User: The target is a PHP domain-containing protein from Halobacteria.

Target sequence: MIEADLHIHTSKSYDSLQSPEIVARYAEQAGLDAIAITDHNAYGAHEEVRSKTDSVLVIPGQEIRTSDYDDLVGLFLDQPVESTTFTSAIDEIHRQDGIAILPHPYRKVSEYPRSLLHQVDAIERINARSKEKNNAAAGELAAESTLPTVGGSDAHTPWEIGRARTRIEAATLSPAALKTALLEGKVQPLGTESPYYLFHGLSYGMELYKSMRETVVGQK

Starting binder: DEEEEFRRLSDDEAFEIFLYAYEEAARKFAEDTDDDDDDDYLRRYFRRLLRRYIYKYLRLRRQ

Modelled complex:
């Protein structure tokens, strides 16, 4: 069984603290076999993360905020997704043989018409940053759609990495084998909600950290 | 002084200290504040806590 955290942000995201090197280190410490780098509207941090680990498979990805509907996560991407609408972004993900995941259902949108649901490949049943009621509702949504279910931490800090994850039944630890298992639904989401206190001071903390690391005499 | 010591650390060393300090500051902040408190107060208080804990972990590293 392969353990993967399919939803992780790096310092390339505006709201994350963790450098690619820190992500790689904490993924190893969490016992993860694979991780996906899914920064907001950014692509490419996966290469630096990959250079910092010999043991963790790093999946290129992106979290996309669409202009017209819910967010998307694209996995196994060869290039950044530039489309900004829900359907166009999914088409772009699929054109590069990627997997489109509906992340954290019910965070932004309360209704999921069948015509939109059938376009994605999987639903993030468990997101560690989602409230338990939203994760439960995501489970009902997935059951109604018969889509595969995944889990991810939505980590923006290193101690969140691996708090939610996907167990993947694949023969080998390779991108092709993982992609096949995901599409075949040989996956099981696992995890628990991250502690709220980790998030709501984050912007203040990032602000101070940046100011203390600059050459300007510090703020007090 | 401790701020200059922190600034001189490598990026990884500084971030590691920040991680420990942030976790303590965030926990204490959540205990001590209300969502309805004034935003300027919240910002100042969190930054004071975080700086205090960074100082603490710099001292622990020296030992």
């Amino acid at each position: 069984m392969i353990e993967a955290d399919l939803h992780i942000h790096t310092s390339k995201s505006y709201d994350s603290l963790q450098s690619p090197e820190i992500v790689a280190r904490y993924a190893e410490q969490a016992g993860l076999d694979a991780i996906a780098i899914t920064d907001h509207n950014a692509y490419g941090a996966h290469e630096e993360v990959r250079s910092k680990t010999d043991s963790v498979l790093v999946i290129p990805g992106q979290e996309i905020r669409t202009s017209d509907y819910d967010d998307l996560v694209g996995l196994f991407l060869d290039q950044p997704v530039e489309s900004t609408t829900f359907t166009s972004a999914i088409d772009e993900i699929h054109r590069q043989d990627g997997i489109a995941i509906l992340p954290h259902p019910y965070r932004k949108v309360s209704e999921y018409p069948r015509s939109l649901l059938h376009q994605v490949d999987a639903i993030e049943r468990i997101n560690a940053r989602s409230k338990e009621k939203n994760n439960a509702a995501a489970g009902e949504l997935a059951a109604e759609s018969t889509l595969p279910t995944v889990g991810g931490s939505d980590a923006h800090t290193p101690w969140e990495i691996g708090r939610a994850r996907t167990r993947i039944e694949a023969a080998t630890l390779s991108p092709a084998a993982l992609k096949t298992a995901l599409l075949e639904g040989k996956v099981q989401p696992l995890g628990t909600e991250s502690p709220y206190y980790l998030f709501h001071g984050l912007s203040y903390g990032m602000e101070l950290y940046k100011s203390m690391r600059e050459t300007v005499v510090g703020q007090k | 002084d401790e701020e200059e010591e922190f600034r001189r650390l490598s990026d990884d060393e500084a971030f590691e200290i920040f991680l420990y300090a942030y976790e303590e500051a965030a926990r204490k902040f959540a205990e001590d504040t209300d969502d309805d408190d004034d935003d300027d107060y919240l910002r100042r208080y969190f930054r004071r806590l975080l700086r205090r804990y960074i100082y603490k972990y710099l001292r622990l590293r020296r030992q």

Advisor: All structures and outcomes here are computer predictions, with no lab measurement behind them.

User: What does E13D do to the binder in round 1?

Advisor: It is predicted to be tolerated, with no real change. Position 13, in the binder's second helix, has no lasting contact with the target as either glutamate or the shorter aspartate. The starting design stays.

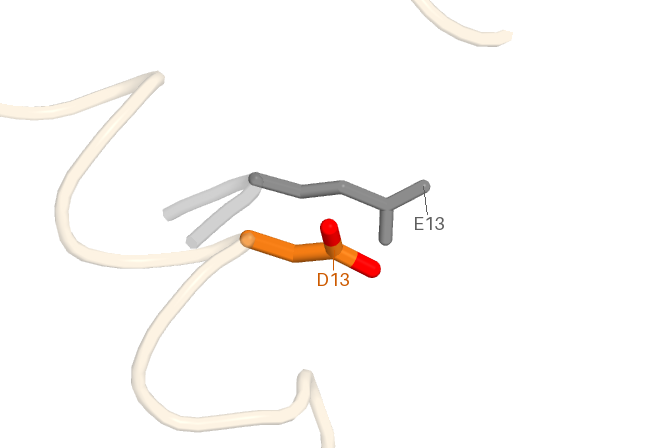
E13D, with the old side chain gray and the new one orange; target residues, blue in these close-ups, are too distant to appear. The close-ups each come from a single predicted structure, whose polar contacts are dashed; the text follows the consensus of the predictions, so the two can differ.

User: What about A26K/D37I in round 2?

Advisor: The pair is predicted to be helpful and becomes the best design so far. In the second helix, A26 lay against target Y197, whereas K26 rests on target L198. Loop residue 37, previously without steady contact, now packs against Y197 and forms a backbone hydrogen bond with it.

The pose shifts: binder Y22 reaches target F199 and binder F29 meets Y197 and L198, while binder F6 and R7 lose backbone hydrogen bonds to target R213 and E214. Better coverage of a hydrophobic patch may explain the gain, though neither mutation can be credited alone.

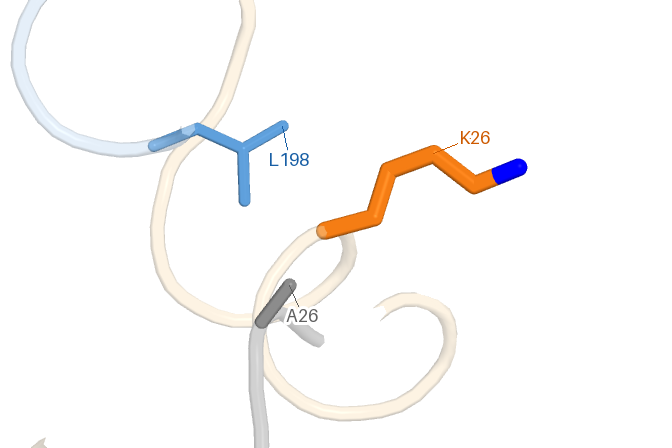
A26K beside target L198, with the old binder laid onto the new pose.

User: How does L9F/F46Q fare in round 3?

Advisor: It is predicted to be very damaging and is dropped. Binder loop residue L9 lay against target Y209, with a backbone hydrogen bond to R213, and F46 in the third helix covered target G201 and L202. The variant has no reliable pose. Crowding at 9 or the loss of a nonpolar ring at 46 could be responsible.

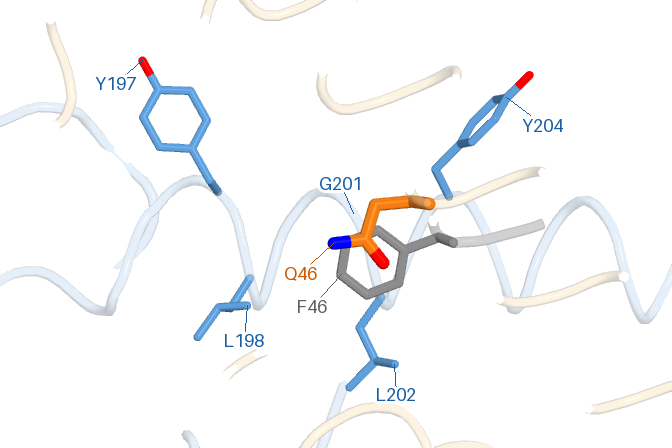
F46Q with target Y197, L198, G201, L202 and Y204.

User: And F18K in round 4?

Advisor: This mutation is predicted to be severely harmful, so it is discarded. From the second helix, F18 nestles among target L17, G205, M206 and Y209. With lysine, the binder can no longer be placed with confidence, probably because a charge suits this largely nonpolar site poorly.

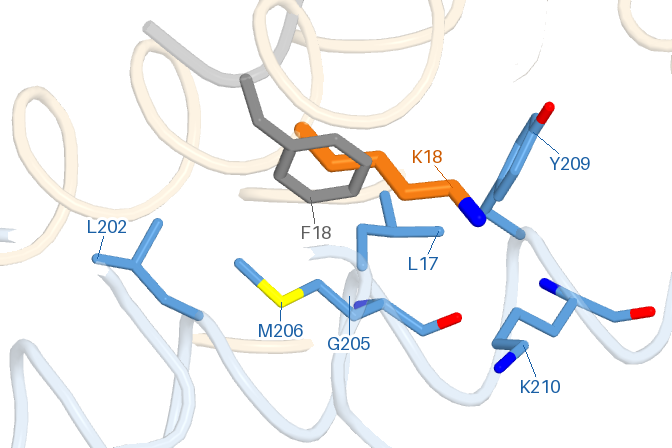
F18K laid onto the earlier pose, with target L17, L202, G205, M206, Y209 and K210.

User: Round 5 brings F6Q/F46L. What happens?

Advisor: The combination is predicted to be highly damaging and is not kept. F6, in the first helix, rested on target Y209, M212 and R213, and F46 on target G201 and L202. No dependable pose remains. Leucine is still hydrophobic but lacks the flat ring, while glutamine is polar; either replacement could be the cause.

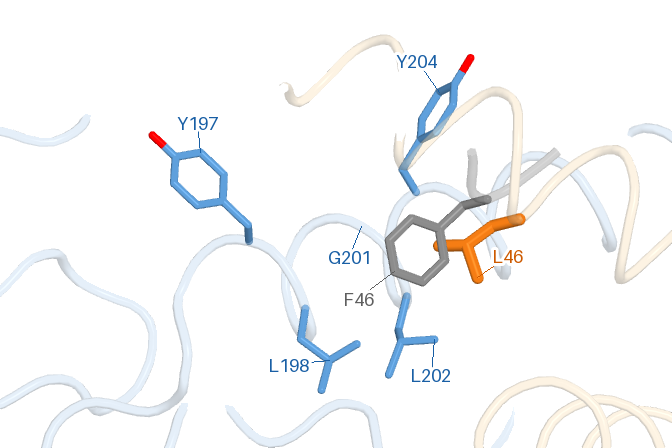
F46L with target Y197, L198, G201, L202 and Y204.

User: What comes of F6G/D35I in round 6?

Advisor: It is predicted to be very harmful and is set aside, with no convincing pose. Glycine removes the ring that met target Y209, M212 and R213, whereas loop residue D35 only grazed target Y197. That makes losing F6 the likelier cause, although it has not been changed alone.

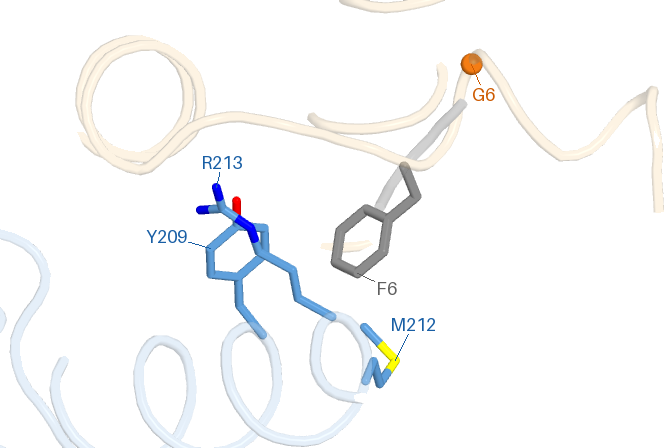
F6G laid onto the earlier pose, with target Y209, M212 and R213.

User: And S10M/D36I in round 7?

Advisor: These mutations are predicted to be strongly damaging and are left behind. Both lie in binder loops: S10 brushed target Y209 and R213, and D36 formed a salt bridge with target K131. Isoleucine cannot make that bridge, and both replacements might disturb their loops, but without a trustworthy pose the cause stays open.

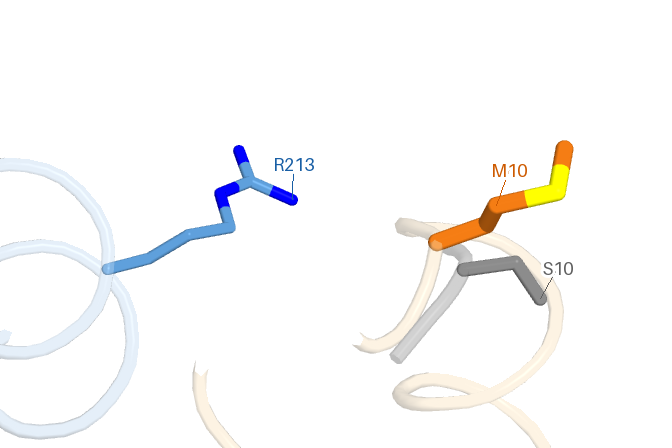
S10M beside target R213.

User: What does L42I do in round 8?

Advisor: It is predicted to be harmless but no better, so it is not adopted. In the third helix, L42 touches target Y197 and G201, while isoleucine keeps only Y197. The bridge from binder D36 to target K131 also disappears, suggesting that its loss alone does not explain round 7.

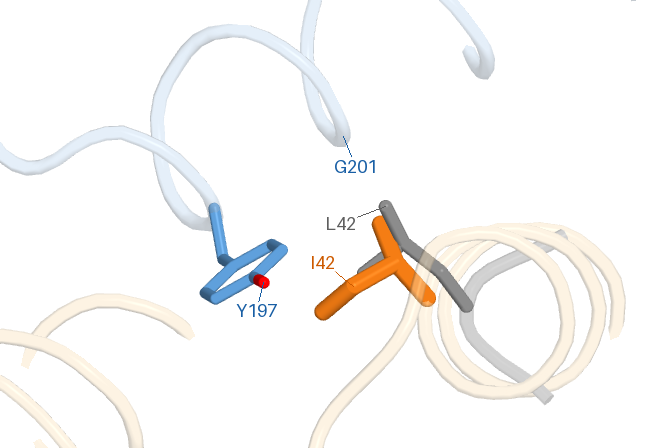
L42I with target Y197 and G201.

User: Round 9 puts E13D on the A26K/D37I design. How does it fare?

Advisor: Here it is predicted to be highly advantageous, giving a new best design so far. Neither side chain contacts the target steadily. Elsewhere, binder R7 regains a backbone hydrogen bond to target R213, binder F46 reaches target L198, and binder D11 loses its salt bridge to R213. These shifts do not clearly explain so large a gain. The contrast with round 1 suggests that a mutation's effect can depend on the surrounding design.

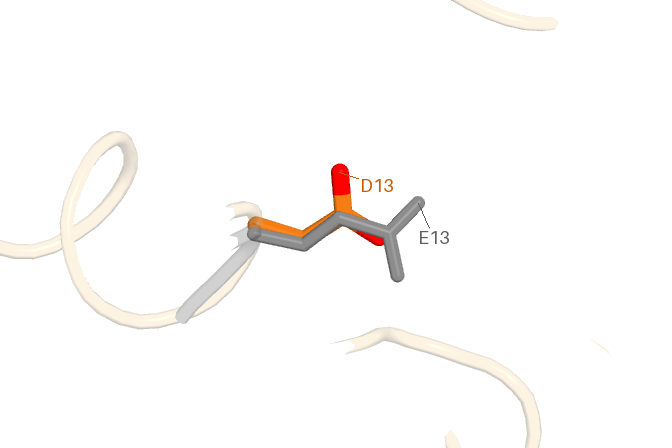
E13D, with no target residue near enough to draw.

User: What about A14G in round 10?

Advisor: It is predicted to be helpful and joins the best design so far. In the second helix, A14 packed against target Y209; glycine makes a backbone hydrogen bond to it instead. Binder L9 now leans on Y209, and binder S10 gains backbone hydrogen bonds to Y209 and R213.

In exchange, the binder loses R7's bond to R213, F18's contact with Y209 and Y22's with target L198. Glycine usually destabilizes a helix, but here removing the methyl group may let the tyrosine approach the backbone.

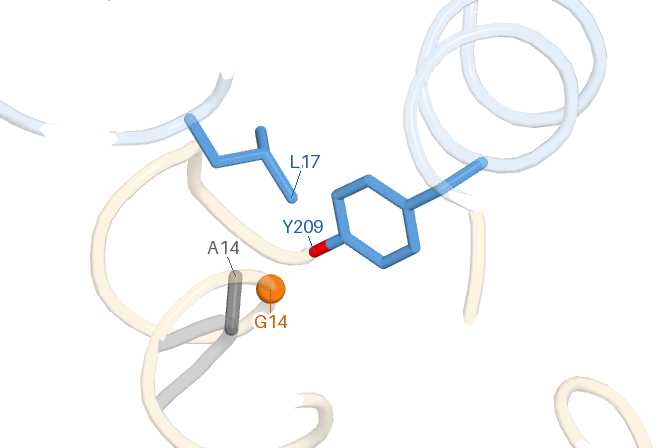
A14G with target L17 and Y209.

User: How does D35E/L60R do in round 11?

Advisor: The pair is predicted to be tolerated, without gain, and is not retained. Binder D35 by now has a backbone hydrogen bond with target Y197, which glutamate reduces to a glancing contact. The D36 bridge to target K131 returns, perhaps compensating. Position 60, in the third helix, has no steady contact either way.

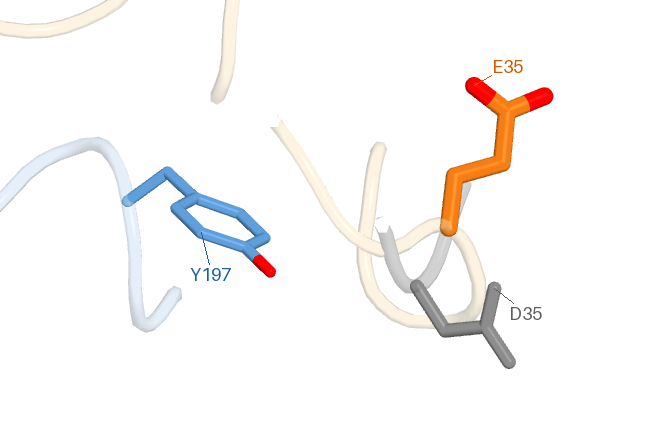
D35E beside target Y197.

User: And D1S/D35E in round 12?

Advisor: This is predicted to be harmless, leaving the best design so far unchanged. The binder's first residue makes no lasting contact in either form. E35 again gives up the bond to target Y197, while binder D36 bridges to K131 and binder D32 hydrogen-bonds to the backbone of target Y196. The acidic loop seems able to trade one polar contact for another.

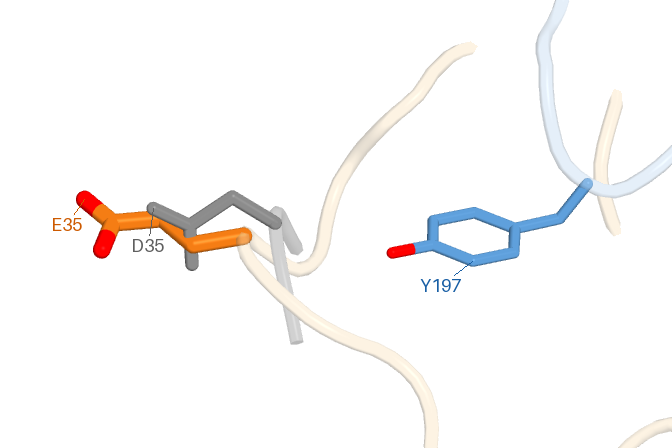
D35E next to target Y197.

User: What does L19K do in round 13?

Advisor: It is predicted to be tolerated, with no advantage, and is not carried forward. Both side chains reach from the second helix to target W159, lysine plausibly using its hydrocarbon stem. Binder F15 also gains W159, F18 regains target Y209, and D36 bridges to K131. Position 19 may be open enough for the charged tip to reach water.

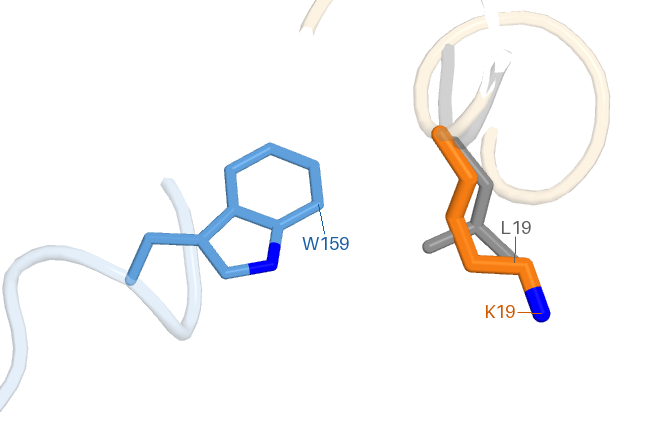
L19K beside target W159.

User: And Y55L in round 14?

Advisor: The swap is predicted to be harmless and neutral, so Y55 stays. Neither residue at this third-helix position has a persistent contact with the target, which fits the lack of effect.

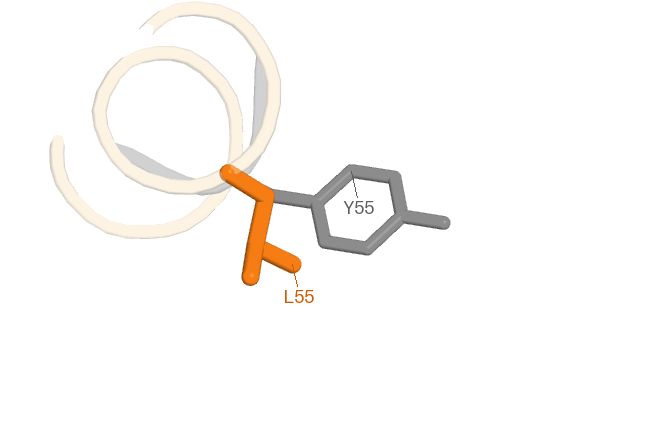
Y55L, with no target residue close enough to show.

User: What happens with R7Y/F18L in round 15?

Advisor: Together they are predicted to be harmful and are rejected. In the first helix, R7 only skimmed target R213, while tyrosine lies against target V216 and V217. At binder position 18, leucine keeps target L202 and M206 and gains W159, but loses L17 and G205. Binder L50 picks up G205, and S10 loses its bond to R213. Leucine may fill the site less well than phenylalanine, though R7Y could also contribute.

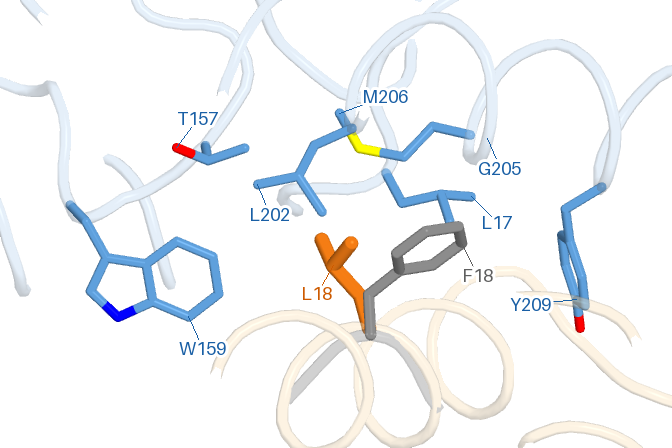
F18L with target L17, T157, W159, L202, G205, M206 and Y209.

User: How about R7E/L19W in round 16?

Advisor: This pair is predicted to be tolerated, with no improvement, and is not taken up. Binder E7 touches target V216 instead of brushing R213, and W19 sits against target W159 as leucine did. Accepting both a charge reversal and a bulky ring suggests that these positions are permissive.

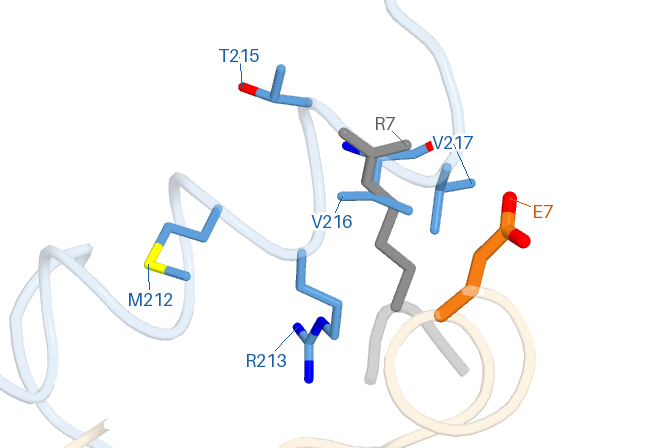
R7E with target M212, R213, T215, V216 and V217.

User: And L42A in round 17?

Advisor: It is predicted to be harmless, with little difference, so L42 remains. Like isoleucine, alanine keeps target Y197 and loses G201, so a large side chain seems unnecessary here.

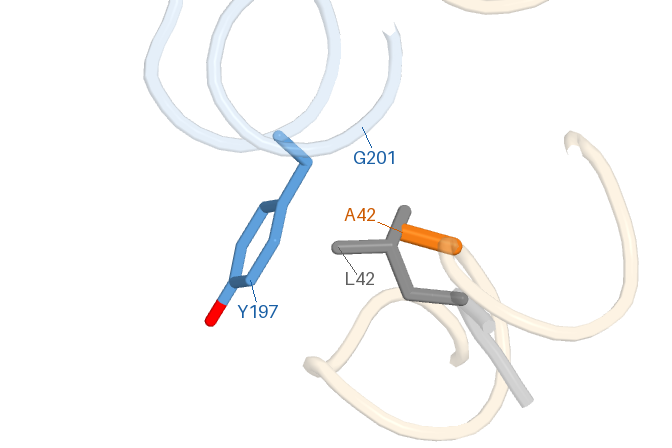
L42A with target Y197 and G201.

User: Which design is best overall, and what does this target want?

Advisor: The best is the round 10 design, carrying E13D/A14G/A26K/D37I. It is predicted to be far better than the start, with a confidently modelled interface.

Final binder: DEEEEFRRLSDDDGFEIFLYAYEEAKRKFAEDTDDDIDDDYLRRYFRRLLRRYIYKYLRLRRQ

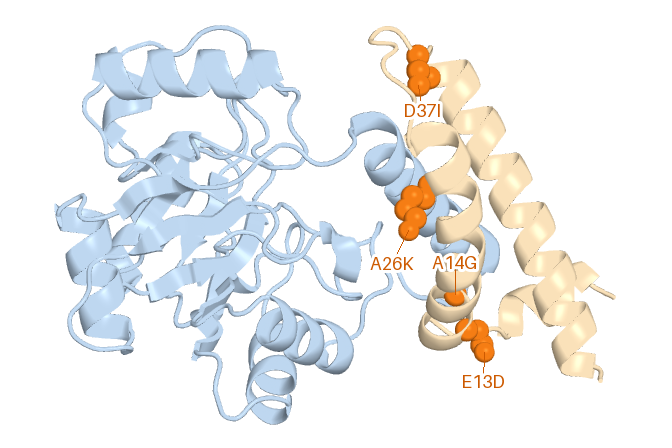
The final complex, with the target pale blue, the binder pale orange and the side chains that differ from the start as orange spheres.

The predictions favor aromatic and other nonpolar side chains along the target helix from Y197 to R213. Binder F18, against target L17, L202, G205 and M206, has the most direct support. F6, on target Y209, M212 and R213, and F46, on G201 and L202, also look worth keeping, though each was only changed alongside another residue. Binder F15 and Y22 extend the packing toward target P158 and W159, but were never varied.

At one end, the predictions favor K26 and I37 together, against target L198 and Y197. At the other, they favor glycine at 14, with backbone hydrogen bonds to target Y209 and R213 around it. Aspartate is preferred at 13 once A26K/D37I is present, for unclear reasons.

Binder position 19 accepts varied side chains that reach target W159, position 42 can be small, and 1, 55 and 60 appear to matter little. The predictions argue against lysine at 18, against replacing the rings at 6, 18 and 46, and against the loop pair S10M/D36I.